The target was a dATP/dGTP diphosphohydrolase N-terminal domain-containing protein from metagenomes, and the sequence used may be one domain of it. Its site was mostly helical, with aromatic side chains interspersed among charged and polar ones.

Target sequence: MDEYDTLDSGDREQWESGMKRDVTEGKTLWHLVSSGPMLKRWAELMTRGAVKYGEDNWLHADSEEEYDRFRSSAYRHFMQWYYGLNPEEDHAAGVIFNLDGAEYVRERLNNE

The starting design was a 77-residue minibinder: DELDLDDPFLDSGAGYPGFSPRDLIEFLRQLREKIEADPDDEALTANLRAIIRHEIDYARRAYGPRVEKYLRRFENV

The two are predicted to dock like this:
Amino acid sequence: MDEYDTLDSGDREQWESGMKRDVTEGKTLWHLVSSGPMLKRWAELMTRGAVKYGEDNWLHADSEEEYDRFRSSAYRHFMQWYYGLNPEEDHAAGVIFNLDGAEYVRERLNNE
Amino acid sequence: DELDLDDPFLDSGAGYPGFSPRDLIEFLRQLREKIEADPDDEALTANLRAIIRHEIDYARRAYGPRVEKYLRRFENV
Repeated sequence: MDEYDTLDSGDREQWESGMKRDVTEGKTLWHLVSSGPMLKRWAELMTRGAVKYGEDNWLHADSEEEYDRFRSSAYRHFMQWYYGLNPEEDHAAGVIFNLDGAEYVRERLNNE
Repeated sequence: DELDLDDPFLDSGAGYPGFSPRDLIEFLRQLREKIEADPDDEALTANLRAIIRHEIDYARRAYGPRVEKYLRRFENV
């Protein structure tokens, strides 16, 4: 801080021209994801899947059918989570895994 | 017909968590059980019935005619 201990930057456009730019502007702040519980729980779910199906089995998905199945599985996990169904399973992690899988396949289908 | 819970069809599509017909059938059972537990909550039960119908339609498209014998118990919920 250049002698001022102010937290309000919204009214100081002239002051912004004389201040150092925020070094995080435009950069992805990966540590924000690790602050919550879900990065770990997502990894734990994928680890259990790797024991059962192999580490990279899901990376082979590349079709419209698999895209639809990832979306359907994410939908079911979301409803199970929302309504408290089968609470011993980590449905929130299941949603994340299946959304990531769906988006992975969508990118492959878009790339030809 | 008696359900064959050992039917290998129920585990088809293995290799992706949540993809199997077994996962979908268990989800339908859980929805029906929730409806039966809260029968007087009209907003909740209407929502859960709509989800059941949506999932039945999906199952028919995704798994073909072999899934039908597993869906019958949910068609009139």

The binder met the site with a loop, which lay against the target's Y53, N57, W58 and F70, and two helices, which covered much of the stretch from the target's R69 to L85. All structures and changes in binding were computed by a model that assessed predicted interfaces, and none was measured. Each candidate was made from the running best, initially the starting design, and compared with it.

The first candidate was Q30→S/Y63→M. In the first helix, Q30 hydrogen-bonded to the target's Q80 and lay against its L85, while Y63 in the second helix rested on the target's R69. Predicted affinity decreased sharply, and the model could not place the binder with confidence. Serine was probably too short to reach the target's Q80, although losing the tyrosine ring may have mattered as much.

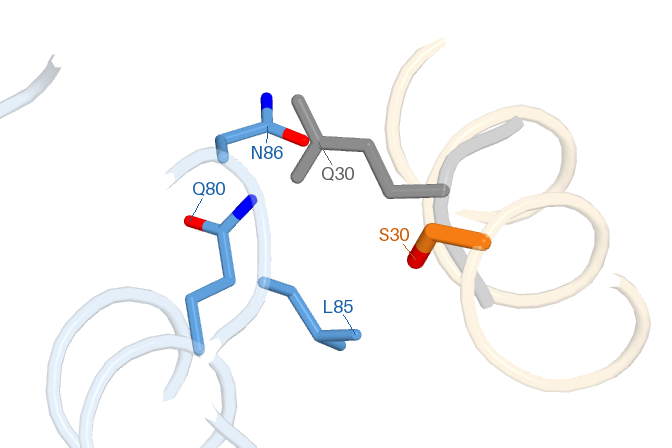
Q30→S near the target's Q80, L85 and N86, with the old side chain in gray, the new one in orange and target residues in blue. Each close-up shows one of several predicted models, with close polar atoms joined by dashes; the text follows the consensus of the predictions, so the two can differ.

E55→D/A62→W altered the second helix, where E55 lay against the target's Y75 and formed a salt bridge with its R76, and the backbone of A62 hydrogen-bonded to the target's R69. This candidate ranked far lower and had no reliable pose. Aspartate keeps the charge but shortens the reach, and tryptophan needs much more room than alanine, so either could have been responsible.

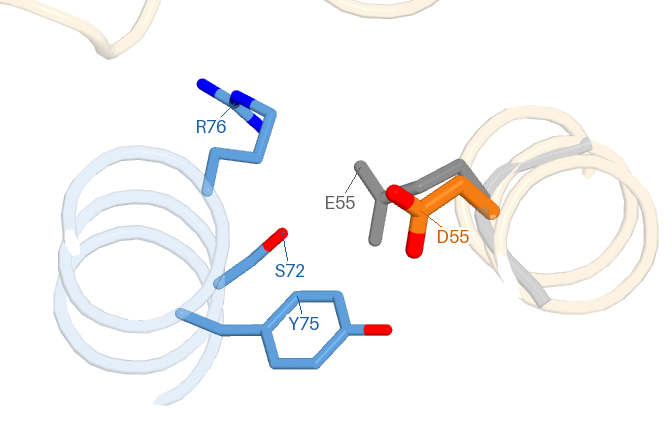
E55→D with the target's S72, Y75 and R76.

In F19→L/Y63→E, the loop gave up a ring that contacted the target's R69, F70 and S73, and Y63 was again replaced beside the target's R69. By the model, the candidate was far less likely to bind. No dependable complex emerged, so the effects of the two lost rings could not be separated.

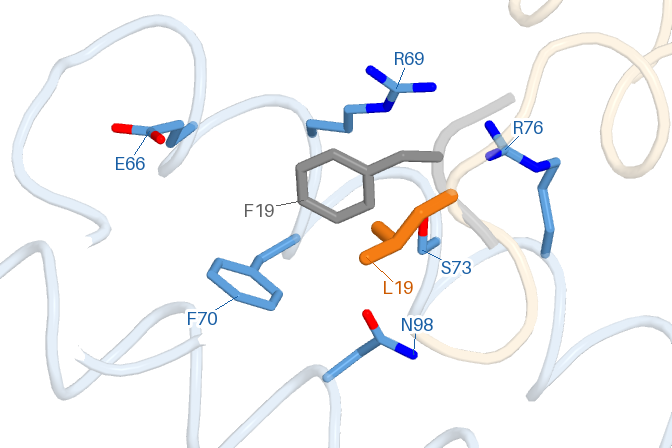
F19→L among the target's E66, R69, F70, S73, R76 and N98.

F27→I/L44→W involved both helices. F27 nestled among the target's R76, M79, Q80 and L85, and L44 touched the target's Y83. Predicted binding was much weaker, with the binder's placement uncertain. Isoleucine may have filled the space of the flat ring poorly, or tryptophan may have crowded the target's Y83.

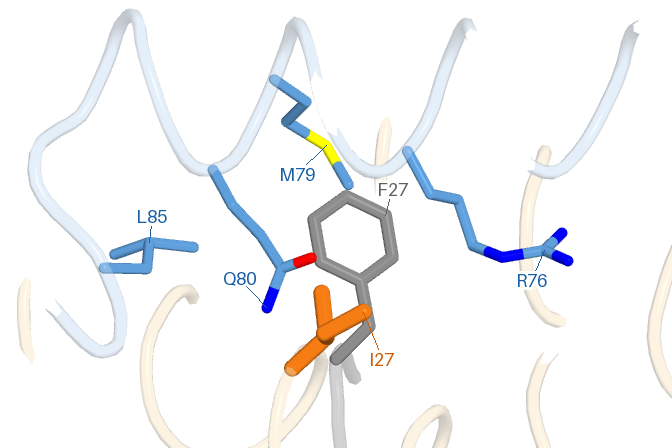
F27→I with the target's R76, M79, Q80 and L85.

Next came G15→P/Y58→W. The backbone of G15 hydrogen-bonded to the target's N57, and Y58 leaned on the target's S72. The ranking was essentially unchanged, and the starting design was kept. The new tryptophan hydrogen-bonded to the target's D68 and lay against its R69 and S72, but the proline only grazed the target's Y53 and N57, and the binder's P17 lost a backbone hydrogen bond to the target's S73. Gains along the helix may have offset losses in the loop.

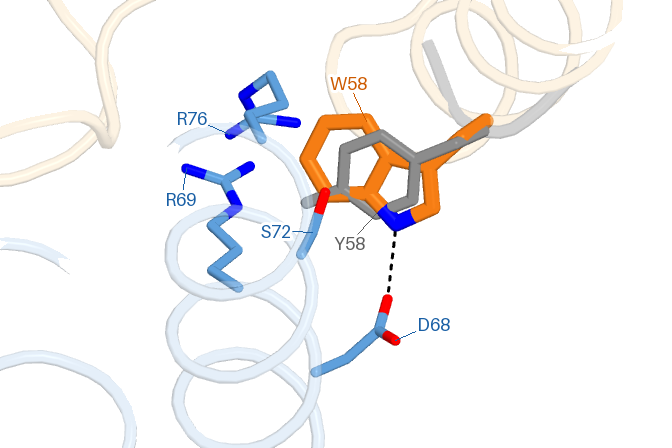
Y58→W beside the target's D68, R69, S72 and R76.

A14→V/N47→Y enlarged two peripheral residues, A14 in the loop brushing the target's Y53 and N47 in the second helix brushing its Y83. Predicted affinity decreased, and the pose was uncertain. Such light original contacts did little to explain the result, though the added bulk may have fitted poorly.

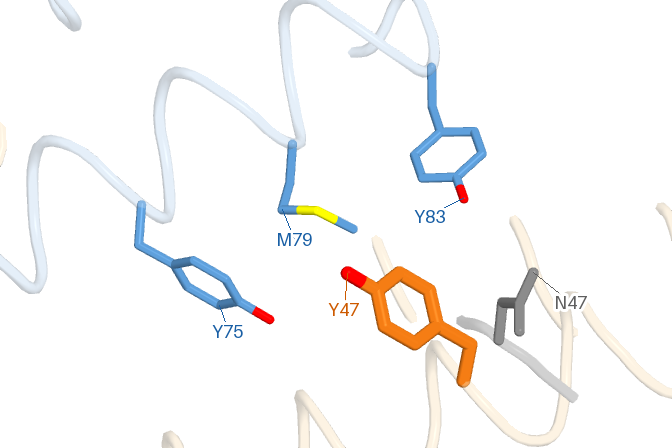
N47→Y near the target's Y75, M79 and Y83.

P17→I/F27→V replaced the loop proline, which lay against the target's Y53 and F97 and hydrogen-bonded through its backbone to S73, along with the ring beside the target's M79 and L85. The candidate ranked far lower, without a trustworthy pose. A more flexible loop and an underfilled space at binder position 27 were both plausible causes.

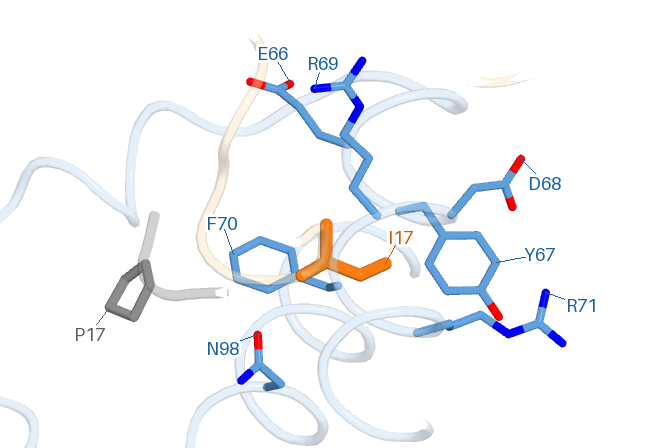
P17→I, with the variant laid onto the earlier design's pose and the target's E66 through R71 and N98 drawn.

F27→L changed only the residue cradled by the target's R76, M79, Q80 and L85. Predicted binding was far weaker, and again no convincing complex formed. Here the loss could be assigned to one position. Because leucine is also hydrophobic, the result suggested that this patch needed the size or flat shape of the aromatic ring.

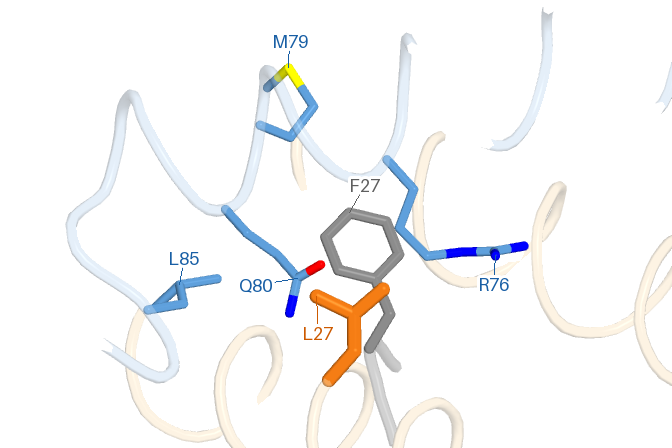
F27→L surrounded by the target's R76, M79, Q80 and L85.

Y16→M/F19→D replaced both aromatic residues of the contacting loop segment. Y16 had lain on the target's N57, W58 and F70, and F19 on its R69, F70 and S73. Predicted affinity increased greatly, and this candidate became the running best. M16 contacted the target's N57, W58 and F97, while D19 retained only R69. The backbone of the binder's G18 gained a hydrogen bond to the target's S73, as those from G15, P17 and A62 disappeared. The loop seemed to have settled differently, but the contacts did not account for so large a gain, and neither change could be credited alone.

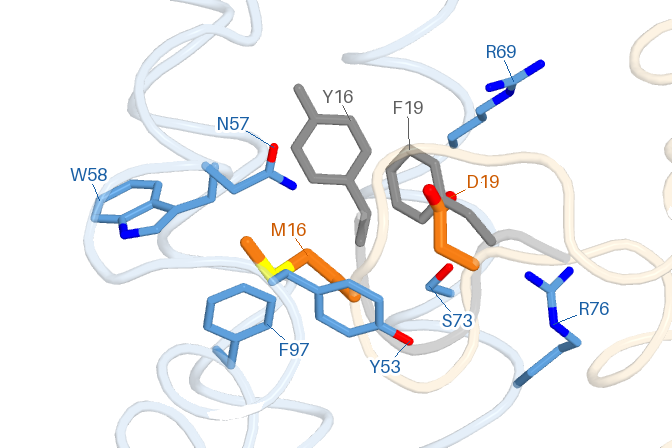
Y16→M/F19→D with the target's Y53, N57, W58, R69, S73, R76 and F97.

On this background, G15→A/N47→V was tried. G15 now only skimmed the target's Y53 and N57, and N47 hardly reached its Y83. The model judged binding much less likely and found no secure placement. With so little direct contact at stake, the cause may have lain in the binder's own shape, since alanine restricts a loop more than glycine does and valine favors helices only weakly.

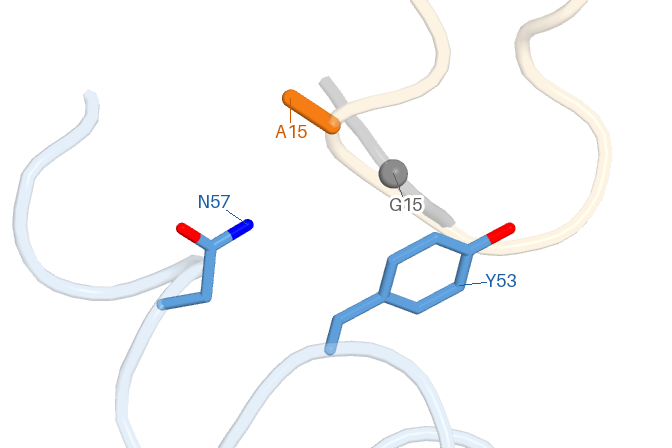
G15→A next to the target's Y53 and N57.

F27→D/K34→R altered the first helix, where F27 lay among the target's R76, M79, Q80 and L85, and K34 also touched L85. The candidate ranked far lower and could not be positioned reliably. A small charged group seemed a poor substitute for the ring against methionine and leucine, although the arginine's effect was not isolated.

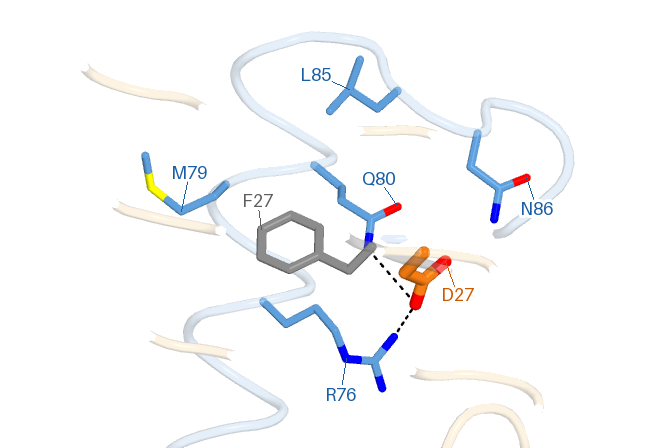
F27→D with the target's R76, M79, Q80, L85 and N86.

G15→A was then made alone, at the glycine that lightly touched the target's Y53 and N57. Predicted affinity fell steeply, even though the alanine backbone hydrogen-bonded to the target's N57. The contacts did not explain this, and neither did a simple need for flexibility, since proline had been tolerated in an earlier pair. In this version of the loop, however, alanine alone was enough for a large predicted loss.

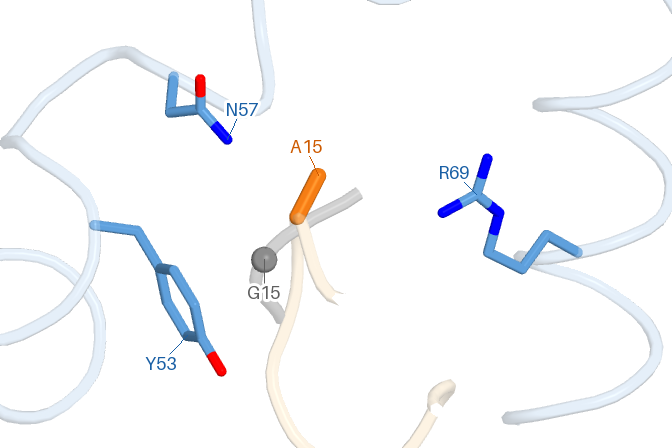
G15→A near the target's Y53, N57 and R69.

L24→P replaced a leucine that rested on the target's R76 near the start of the first helix. Predicted binding was stronger, and the change was carried forward. The proline scarcely touched that arginine, and the binder's E55 no longer lay against the target's Y75 and R76, though it kept its salt bridge. Meanwhile, G15 regained its backbone hydrogen bond to the target's N57. Proline is often tolerated in the first turn of a helix, and here it may have helped to position the preceding loop.

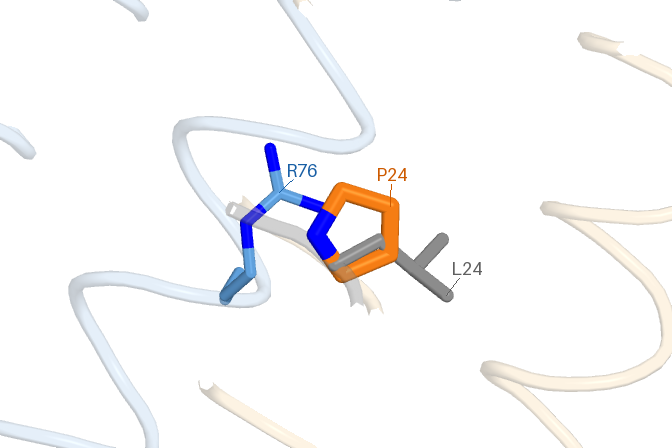
L24→P beside the target's R76.

G18→E/F27→R put charges at the glycine whose backbone hydrogen-bonded to the target's S73 and at the phenylalanine lying against its R76, M79, Q80 and L85. This candidate was far less likely to bind, by the model, and its pose was unresolved. The new arginine may have been repelled by the target's R76, and the glutamate may have distorted the loop.

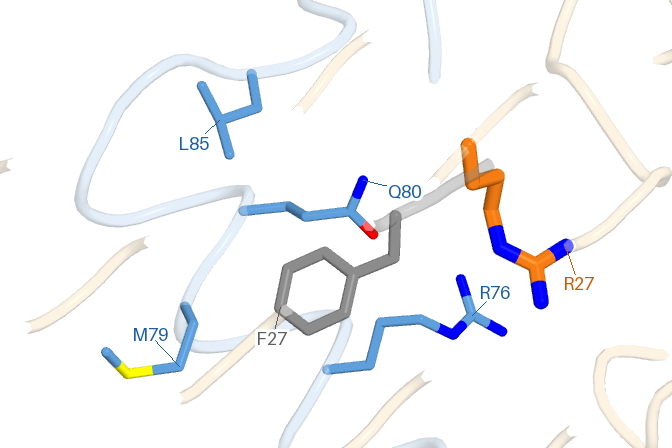
F27→R among the target's R76, M79, Q80 and L85.

D19→F/P24→D restored the original ring at one position and introduced an acid at the other. D19 had by then only a faint contact with the target's R69, as did P24 with its R76. Predicted affinity increased, making this the running best. F19 lay against the target's R69 and F70, and D24 formed a salt bridge with the target's R76, while E55 lost its own. Both new residues appeared well matched to their neighbors, but this pair could not show how much each contributed.

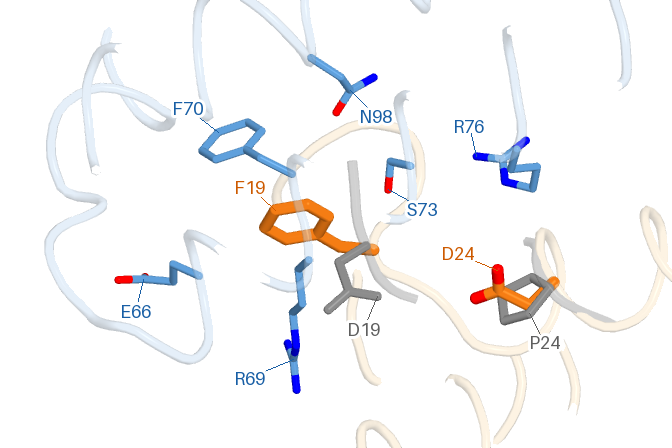
D19→F/P24→D with the target's E66, R69, F70, S73, R76 and N98.

F19→E/N47→I exchanged the ring on the target's R69 and F70 for an acid and altered the residue at the margin of its Y83. The candidate ranked lower. E19 hydrogen-bonded to the target's S73, and I47 remained almost out of contact with its Y83. The hydrogen bond may not have made up for the lost packing, though an acid at position 19 had been part of an earlier gain and the isoleucine could also have been at fault.

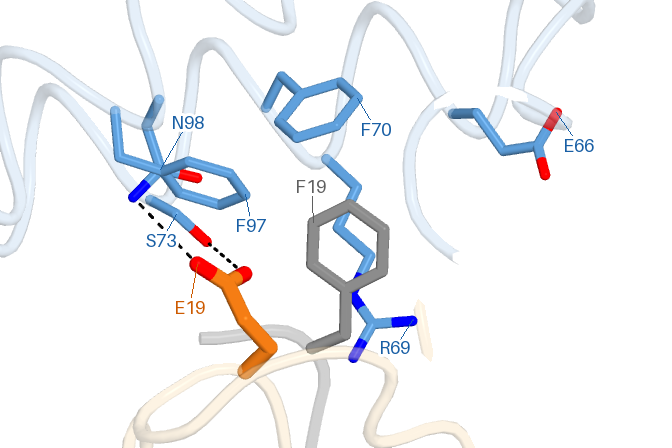
F19→E near the target's E66, R69, F70, S73, F97 and N98.

M16→Y returned the starting tyrosine to a position where methionine now touched the target's W58 and F70. Predicted binding was about the same, so methionine stayed. The tyrosine spread across the target's N57, W58, F70 and F97, yet the broader contact brought no advantage, suggesting that either large side chain suited this aromatic patch. This candidate differed from the starting design only by L24→D, which pointed to position 24 as the main source of the accumulated predicted gain.

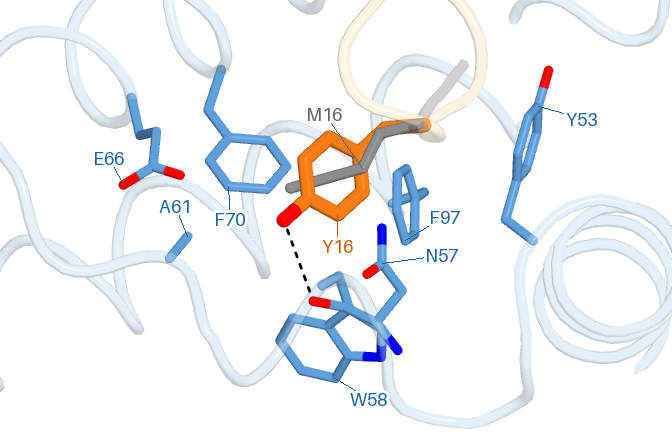
M16→Y with the target's Y53, N57, W58, A61, E66, F70 and F97.

D23→E/Y58→F lengthened an acid in the first helix that lay against the target's R76 and removed the hydroxyl from the tyrosine on its S72. Predicted affinity decreased. E23 formed a salt bridge with the target's R76 but also approached its E89, while F58 contacted the target's R69 and S72. Repulsion between the glutamates may have outweighed the new bridge, although the missing hydroxyl could not be ruled out.

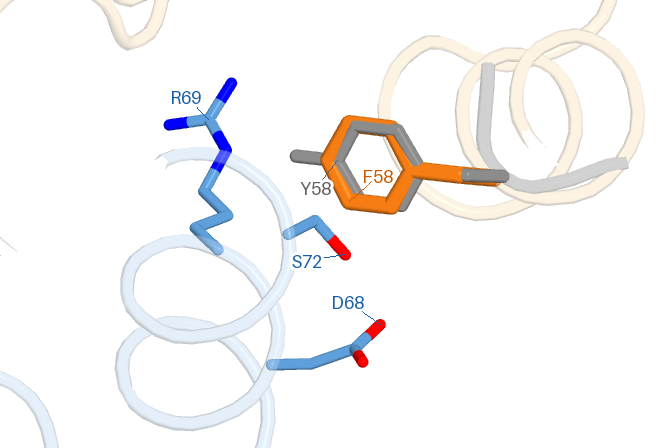
Y58→F beside the target's D68, R69 and S72.

F19→V/I51→L changed the ring on the target's R69 and F70 together with a second-helix residue that contacted its Y75, M79 and Y83. Predicted binding was weaker. L51 kept the same partners, whereas V19 reached only the target's R69, and the binder's M16 gained contact with the target's E66. The lost contact with the target's F70 was a plausible cause, though leucine may also have fitted less closely than isoleucine.

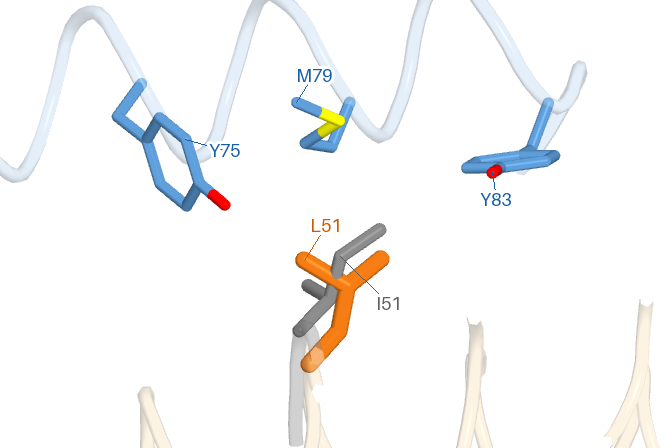
I51→L against the target's Y75, M79 and Y83.

The best design overall was the one produced by D19→F/P24→D. It differed from the start only by Y16→M/L24→D, ranked far higher, and had a confidently predicted interface.

Final sequence: DELDLDDPFLDSGAGMPGFSPRDDIEFLRQLREKIEADPDDEALTANLRAIIRHEIDYARRAYGPRVEKYLRRFENV

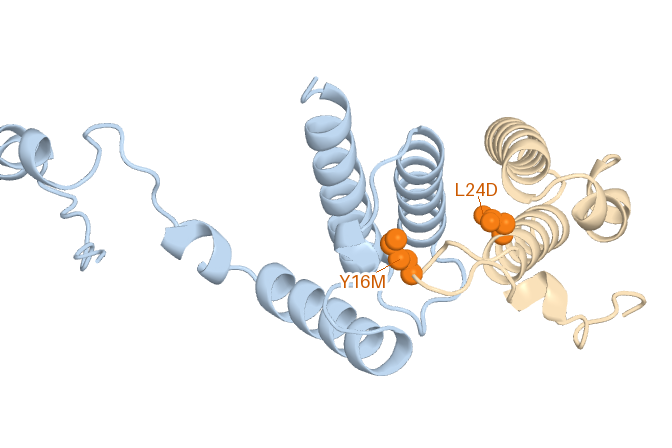
The whole final complex, with the target in pale blue, the binder in pale orange and the side chains that differ from the start as orange spheres.

For this target, the predictions favored a binder with phenylalanine at position 27, seated among the target's R76, M79, Q80 and L85. Every candidate that replaced it ranked far lower, including the one with leucine alone. They also favored aspartate over leucine at binder position 24, where it paired with the target's R76. Around this center, the binder's L31, L44, L48 and I51 supplied hydrophobic contact with the target's Y75, M79, Y83 and L85, while Q30 hydrogen-bonded to the target's Q80 and R61 paired with its D68, although none of these was tested singly.

In the loop, the model accepted methionine or tyrosine at position 16 against the target's W58 and F70. It leaned toward phenylalanine at 19 once D24 was present, on evidence from paired changes only. The glycines at 15 and 18, whose backbones hydrogen-bonded to the target's N57 and S73, were best retained. The predictions argued most clearly against smaller or charged residues at 27 and alanine at 15, and more tentatively against extending an acid toward the target's E89.